A leucine on a helix, just after a pair of aspartates, was the landmark of this site on a PAS domain-containing protein from Methanosarcinaceae.

Target sequence: MDEKLRNSETHTIENKQAEENSTDVEYRRNLQTDSVDFMSPVIEKIAGYSAREMIEMGSISKSSDLIHPDDLSLVTTGFAHAIDIGFGTLEYRFKHKDGKYRCFADHFTIIKDQDGKPLFSEGIMRDITGIKKEE

Starting nanobody (VHH): QWQLVESGGGLVQAGGSLRLSCTASGFDSSRYIMGWYRQTAGNEREWVAFIFPNGRTTYADSVKGRFTISRDNAKNTVYLQMNSLKPEDTAVYYCAAVNFLGRDGIHWGQGTPVTVSS

Modelled complex:
């Protein structure tokens, strides 16, 4: 499940059943409440925080302390652009519970109602720190 | 209907200061990431600063230490204090509201021009 989001309907909704051998973290964000509806428990192996802790941090604006300061503007503007086009791919540094940054790749689609109003963001996150170090 | 109205732009000498204002209407700006972008002719809009609902601020490297973003929630207004202005700060400055619930991810103001003369 390390595939990029190339098509808004293909993998995001269907992959919630991937079990604990996967390093991909599936999630759904409720855009109307700015909160996370669910997140794969695999997140704890990658980020150190439990899924419950991540859900309680919730929004991008509330979790800004965990995103590297130099990446905040990119994450903010990239997500806003994804609202316009219906999908997004972001890479950003996230502060692991151990205090060290990990680089995450985050691929998602925007689910909208019939009037174009954004309702949910569904996607996968993957720790790509090892790949970035070799580059 | 969301509206953002900028004011405070104008002509200023290099080394001078200017304070931009952005008054929001139709929504409570304190609940949203608010910010400033700027645009020079022939170029895309460039991010300048954000202020988050929790009060955190972040700045483009080119303006760090010279510009300060702030907000007055009672007036539903966001400010950009611009100090030590340089000719390269000359641009049209746009207020931005990041709205993940809207059809567009960023709601823009109309812009206020700033010219810094040498």
């Amino acid at each position: 499940m390390d595939e990029k989001l190339r098509n808004s309907e293909t993998h995001t909704i269907e992959n919630k059943q991937a079990e604990e051998n996967s390093t991909d973290v599936e999630y759904r964000r409720n855009l109307q409440t700015d909160s996370v509806d669910f997140m794969s428990p695999v997140i704890e192996k990658i980020a150190g925080y439990s899924a419950r802790e991540m859900i309680e941090m919730g929004s991008i604006s509330k979790s800004s302390d965990l995103i590297h300061p130099d990446d905040l503007s990119l994450v903010t503007t990239g997500f806003a652009h994804a609202i316009d086009i219906g999908f997004g791919t972001l890479e950003y540094r996230f502060k692991h519970k151990d205090g060290k940054y990990r680089c995450f790749a985050d691929h998602f689609t925007i689910i909208k109602d019939q009037d174009g109003k954004p309702l949910f963001s569904e996607g996968i996150m993957r720790d790509i720190t090892g790949i970035k170090k070799e580059e | 209907q969301w509206q953002l109205v900028e004011s405070g732009g104008g002509l200023v000498q290099a080394g001078g200061s200017l304070r931009l204002s952005c008054t929001a209407s139709g929504f409570d700006s304190s609940r949203y990431i608010m910010g400033w972008y700027r645009q020079t002719a022939g170029n895309e809009r460039e991010w300048v600063a954000f202020i988050f609902p929790n009060g955190r601020t972040t700045y483009a490297d080119s303006v760090k230490g010279r510009f300060t973003i702030s907000r007055d929630n009672a007036k539903n207004t966001v400010y950009l204090q611009m100090n030590s202005l340089k000719p390269e700060d000359t641009a049209v400055y746009y207020c931005a509201a990041v709205n993940f619930l809207g059809r567009d991810g960023i709601h823009w103001g109309q812009g206020t021009p700033v010219t810094v003369s040498s």

All structures and outcomes were computed, with nothing measured in the lab. Numbering runs sequentially along each chain. Mutations were always in the binder, and each mutant was compared with the parent sequence, the best design up to that point.

## Mutant 1: position 54

When N was changed to L at position 54, in CDR2, predicted binding was poorer. A polar amide gave way to a hydrocarbon, but neither design could be placed reliably on the target, so contacts offered no explanation.

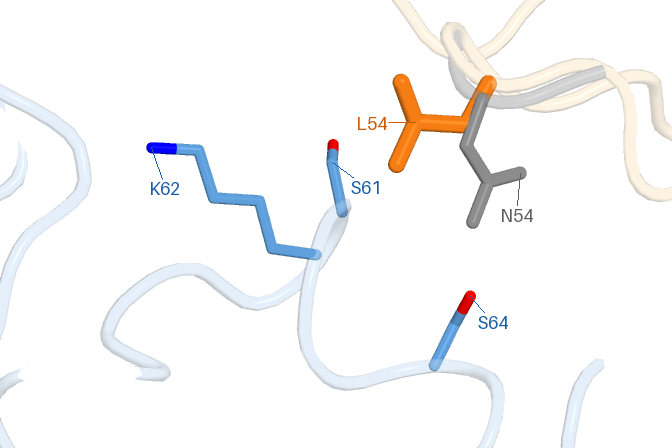
N to L at position 54, with the old side chain gray, the new one orange and target S61, K62 and S64 blue. In every panel, a dashed line is a polar contact in that particular model; the text goes by what most predictions agree on, which may be fewer bonds.

## Mutant 2: positions 52, 56 and 102

Carrying F to L at position 52, R to L at position 56 and G to Y at position 102, the modelled complex appeared less stable than the parent's. Its geometry remained uncertain, and the CDR2 and CDR3 effects could not be separated.

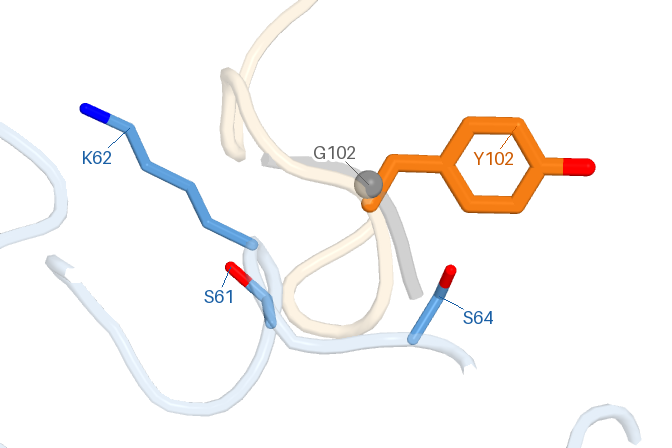
G to Y at position 102 near target S61, K62 and S64, with the old binder laid onto the new pose.

## Mutant 3: position 103

Judged against the parent sequence, R to H at position 103 left predicted binding about the same. This shorter, mostly neutral CDR3 side chain brought no dependable docking, and the starting design remained the parent.

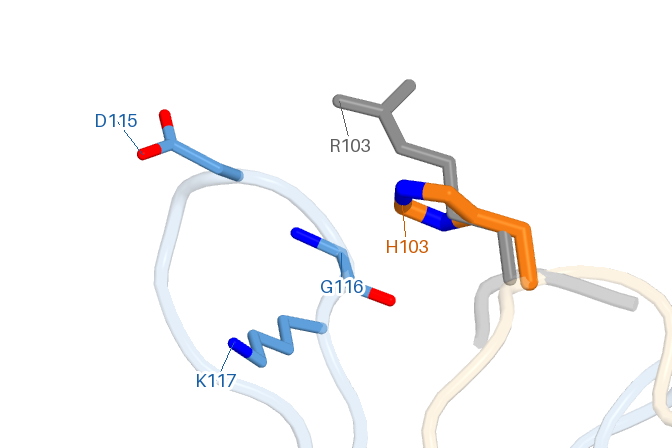
R to H at position 103, with target D115, G116 and K117.

## Mutant 4: position 52

F to Y at position 52 was predicted to be highly beneficial for binding. The binder now docked in a defined way, with the ring against target L72 and a hydrogen bond to target T76. The added hydroxyl plausibly helped to settle CDR2 on the helix. This mutant became the parent sequence.

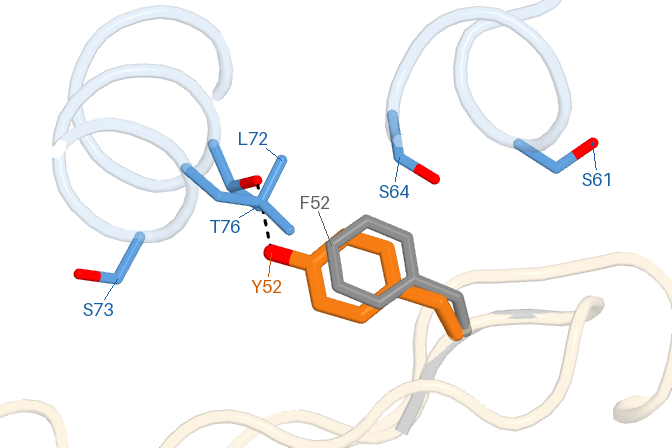
F to Y at position 52, with target S64, L72 and T76.

## Mutant 5: positions 31 and 101

With R to D at position 31 and L to Y at position 101, the binder ranked above the parent in predicted binding. L101 had only grazed target P118, whereas Y101 lay against target L31 and D34, hydrogen-bonding to D34 and, through its backbone, to target Q32. In CDR1, R31 had lacked a steady partner, and D31 merely brushed target K62.

Binder T58, F100 and R103 also gained packing against target L72, A80 and D115, respectively. The contacts suggested a larger role for the tyrosine, but neither mutation was tested alone. Both were carried forward.

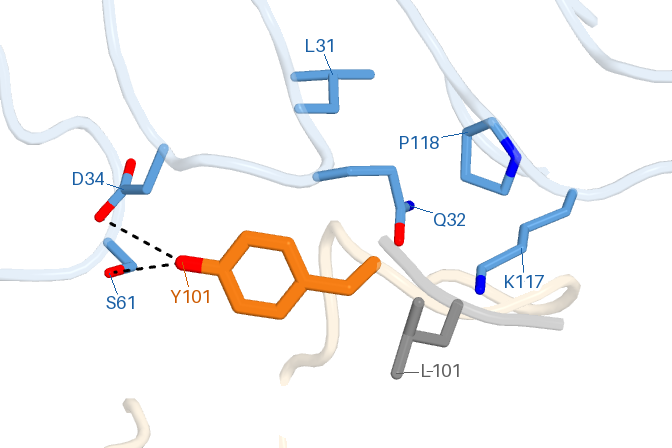
L to Y at position 101, with target L31, Q32 and D34.

## Mutant 6: positions 100, 103 and 105

Once F to I at position 100, R to L at position 103 and G to S at position 105 were made, the predicted interaction was severely undermined. I100 kept target F79 but traded A80 for I83. L103 lost arginine's hydrogen bond to the target D115 backbone and rested on target G116 and K117. S105 added hydrogen bonds to target A80 and D84, yet these extra contacts did not rescue the combination.

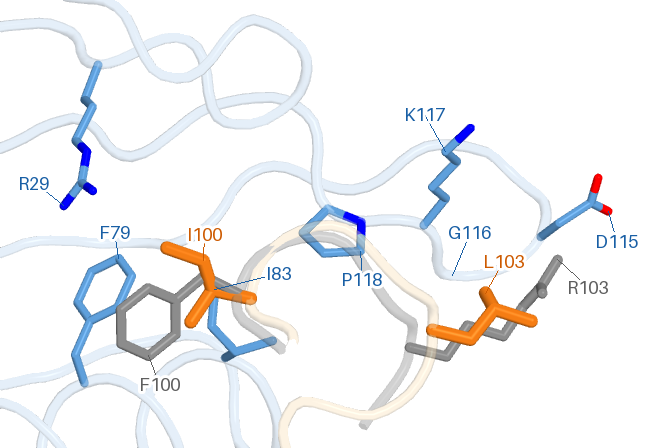
F to I at position 100 and R to L at position 103, with target F79, I83, D115 and K117.

## Mutant 7: positions 52, 100 and 102

When Y to S at position 52, F to I at position 100 and G to W at position 102 were combined, expected binding was far poorer. No reliable docking remained. Removing the rings that had met target L72, F79 and A80 may have contributed, as may the added bulk near target I83 and P118.

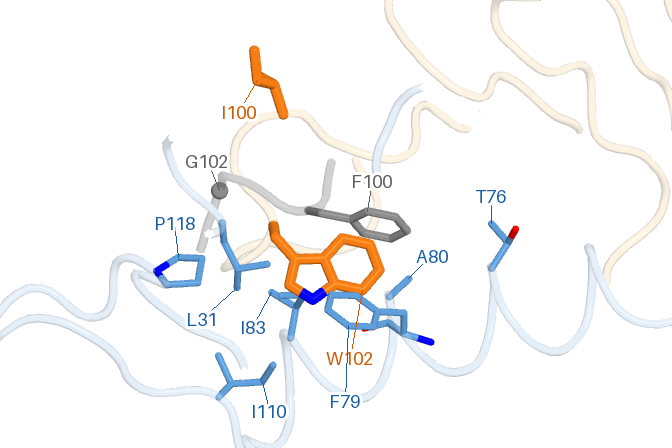
F to I at position 100 and G to W at position 102, laid onto the parent's pose near target F79, I83 and P118.

## Mutant 8: position 56

Carrying R to G at position 56, the modelled complex appeared less stable. Arginine had formed a salt bridge with target D65 and leaned on target L72, while glycine held no steady contact. Losing both charge pairing and packing probably accounted for the decline.

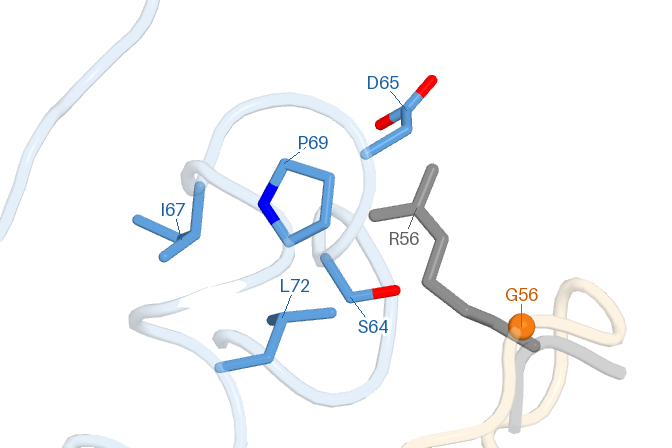
R to G at position 56, with target D65 and L72.

## Mutant 9: position 54

Judged against the parent sequence, N to W at position 54 greatly diminished predicted binding. Asparagine had lightly touched target K62 and D65; tryptophan spread over target I60, K62, S63 and S64. Binder W47 gained contact with target T77, but T58, R103 and G105 lost interactions with target L72, D115 and D84, respectively. Accommodating the large ring apparently shifted the wider interface.

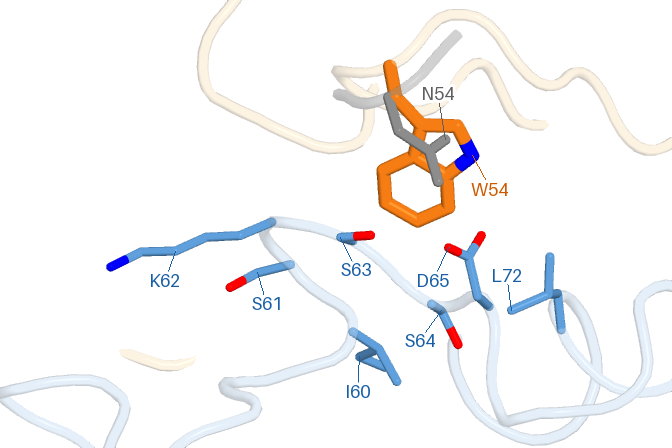
N to W at position 54, with target I60, K62, S63 and S64.

## Mutant 10: position 56

R to L at position 56 was predicted to be detrimental to binding. Leucine preserved the packing against target L72 but could not pair with target D65. Together with the glycine result, this suggested that arginine's charge mattered and that hydrophobic contact alone was insufficient.

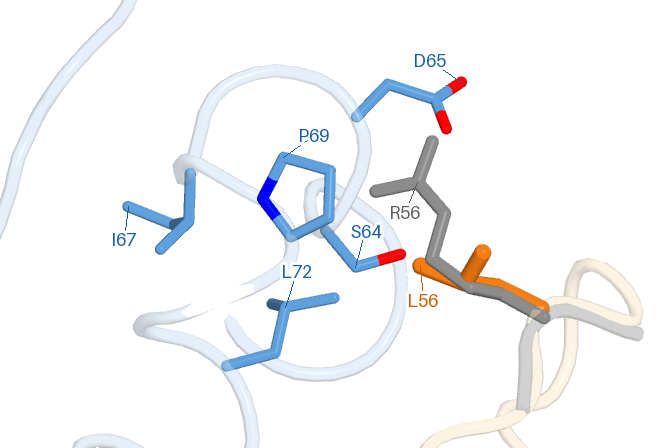
R to L at position 56, with target D65, P69 and L72.

## Mutant 11: positions 52, 101 and 103

With Y to F at position 52, Y to A at position 101 and R to K at position 103, the binder ranked above the parent in predicted binding. F52 gave up hydrogen bonds to target T76 and the L72 backbone, but packed against target S64 and L72. A101 lost target L31 and D34, while nestling against target Q32 and keeping its backbone hydrogen bond there. K103 held target D115 as arginine had, and binder F100 gained target I83.

Neither tyrosine was therefore essential in this setting, despite the earlier benefit at position 52. The contacts did not clearly explain the gain, and all three mutations passed together into the parent sequence.

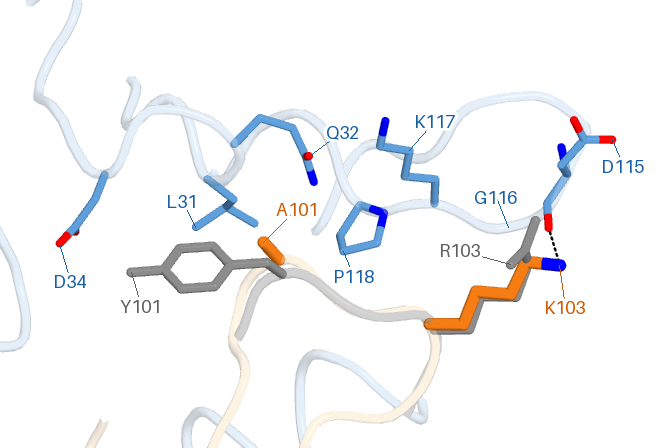
Y to A at position 101 and R to K at position 103, with target Q32, D34 and D115.

## Mutant 12: positions 98 and 105

Once V to S at position 98 and G to I at position 105 were made, the predicted interaction was greatly weakened, leaving no trustworthy pose. V98 had rested on target T76, and the G105 backbone had hydrogen-bonded to target D84. Lost hydrophobic packing, crowding at the helix or both could have been responsible.

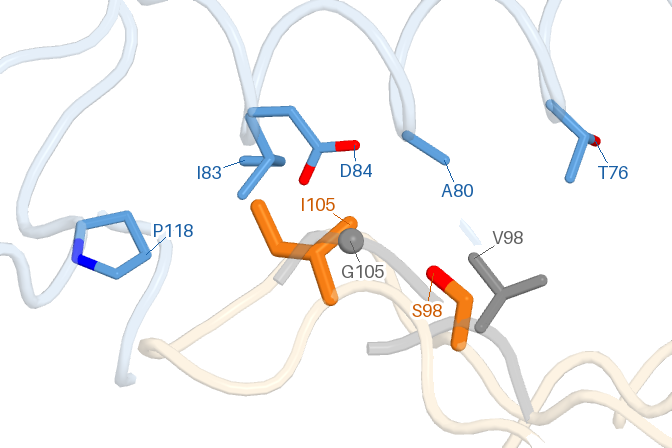
V to S at position 98 and G to I at position 105, laid onto the parent's pose near target T76 and D84.

## Mutant 13: position 100

When F was changed to I at position 100, predicted binding was poorer. The ring had spanned a hydrophobic patch formed by target I60, F79, A80 and I83. Isoleucine retained only F79 from that patch and met target L31 and D34 instead, suggesting that a smaller, branched side chain covered it less well.

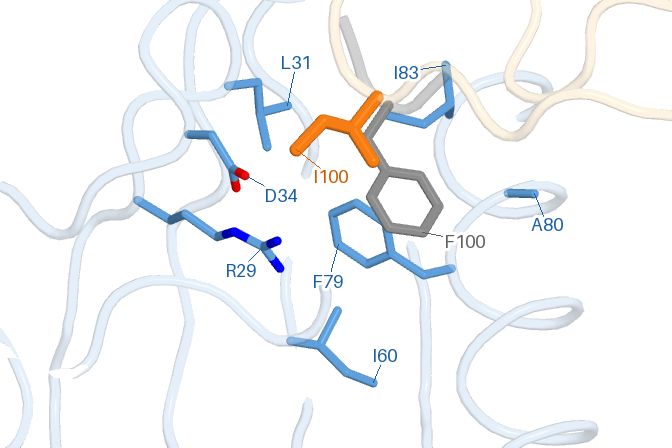
F to I at position 100, with target L31, I60, F79, A80 and I83.

## Mutant 14: position 105

Carrying G to V at position 105, the modelled complex appeared less stable. Valine packed against target A80 and I83, but the backbone hydrogen bond to target D84 disappeared. Binder V98 left target T76, R56 reached target I67 and P69, and D104 moved away from the like charge of target D84. The lost contacts seemingly outweighed these gains.

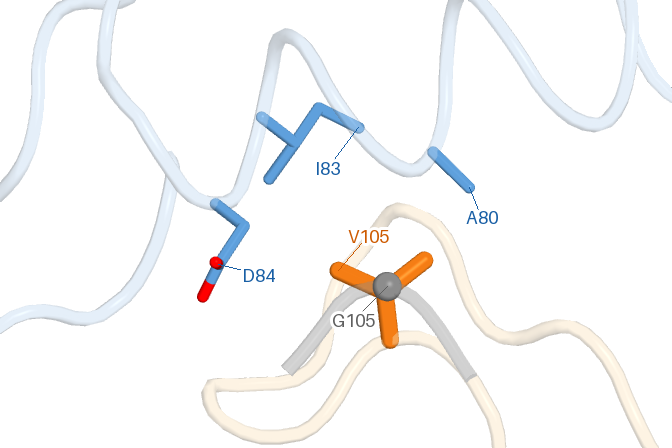
G to V at position 105, with target A80, I83 and D84.

## Mutant 15: positions 103 and 104

Judged against the parent sequence, K to Y at position 103 with D to M at position 104 sharply diminished predicted binding. The pair removed a possible repulsion from target D84, but also the lysine that had bonded to the target D115 backbone. The mutant could not be placed with confidence, so the cause stayed unresolved.

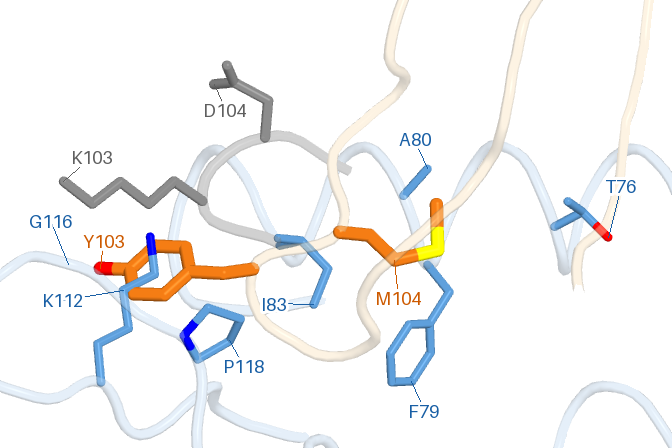
K to Y at position 103 and D to M at position 104, laid onto the parent's pose near target I83, G116 and P118.

## Mutant 16: positions 50, 53 and 105

Together, F to W at position 50, P to G at position 53 and G to Q at position 105 were predicted to be highly detrimental, and the docking became uncertain. F50 had covered target S73, T76 and T77, P53 had skimmed target S61, and G105 had bonded to target D84. Extra bulk along the helix or a looser CDR2 may have spoiled the fit.

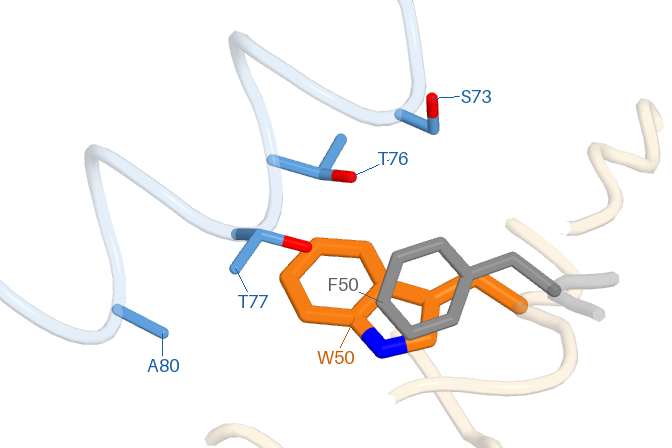
F to W at position 50, with target S73, T76 and T77.

## Mutant 17: position 54

With N to Y at position 54, the binder ranked far below the parent in predicted binding. Asparagine had hydrogen-bonded to target S64 and D65 in this parent, whereas tyrosine gave no credible docking. Like leucine and tryptophan, it was probably ill suited to a place that fitted a small polar residue.

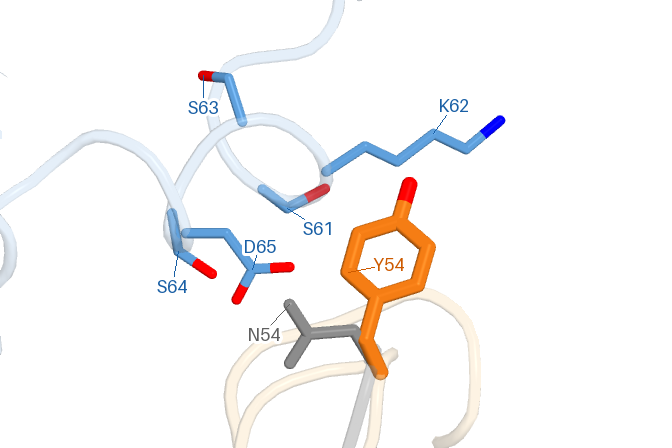
N to Y at position 54, laid onto the parent's pose near target S64 and D65.

## The design and the site

Mutant 11 was the best overall, with a confidently modelled interface and far better predicted binding than the start. Its net mutations were R to D at position 31, L to A at position 101 and R to K at position 103.

Final sequence: QWQLVESGGGLVQAGGSLRLSCTASGFDSSDYIMGWYRQTAGNEREWVAFIFPNGRTTYADSVKGRFTISRDNAKNTVYLQMNSLKPEDTAVYYCAAVNFAGKDGIHWGQGTPVTVSS

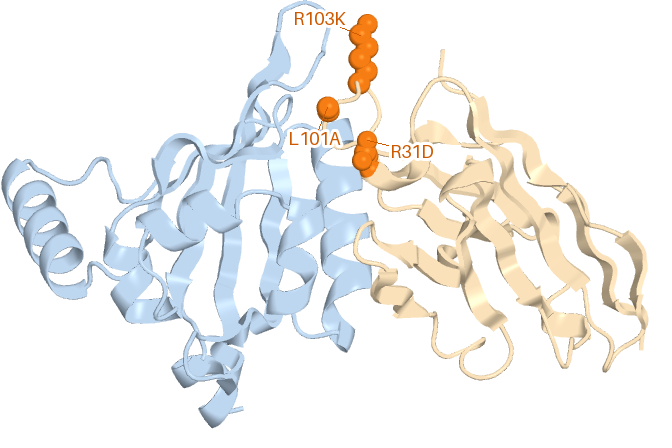
The final complex, with the target pale blue, the binder pale orange and side chains that differ from the start as orange spheres.

The predictions favored hydrophobic cover along the target helix from L72 to I83: an aromatic ring at binder position 52 against L72, F50 and V98 around T76, and phenylalanine at position 100 over the F79 patch. Binder I33, W47 and I106 completed this surface but were never varied.

Around it, they favored specific polar partners: a compact N54 for target S64 and D65, a positive R56 for target D65, and lysine or arginine at position 103 beside target D115. Backbone hydrogen bonds tied position 101, where alanine sufficed, to target Q32, and G105 to target D84.

Single mutations argued against larger hydrophobic or aromatic residues at position 54, loss of charge at 56, isoleucine at 100 and valine at 105. Added packing was a poor bargain in these models when it displaced existing contacts along the helix.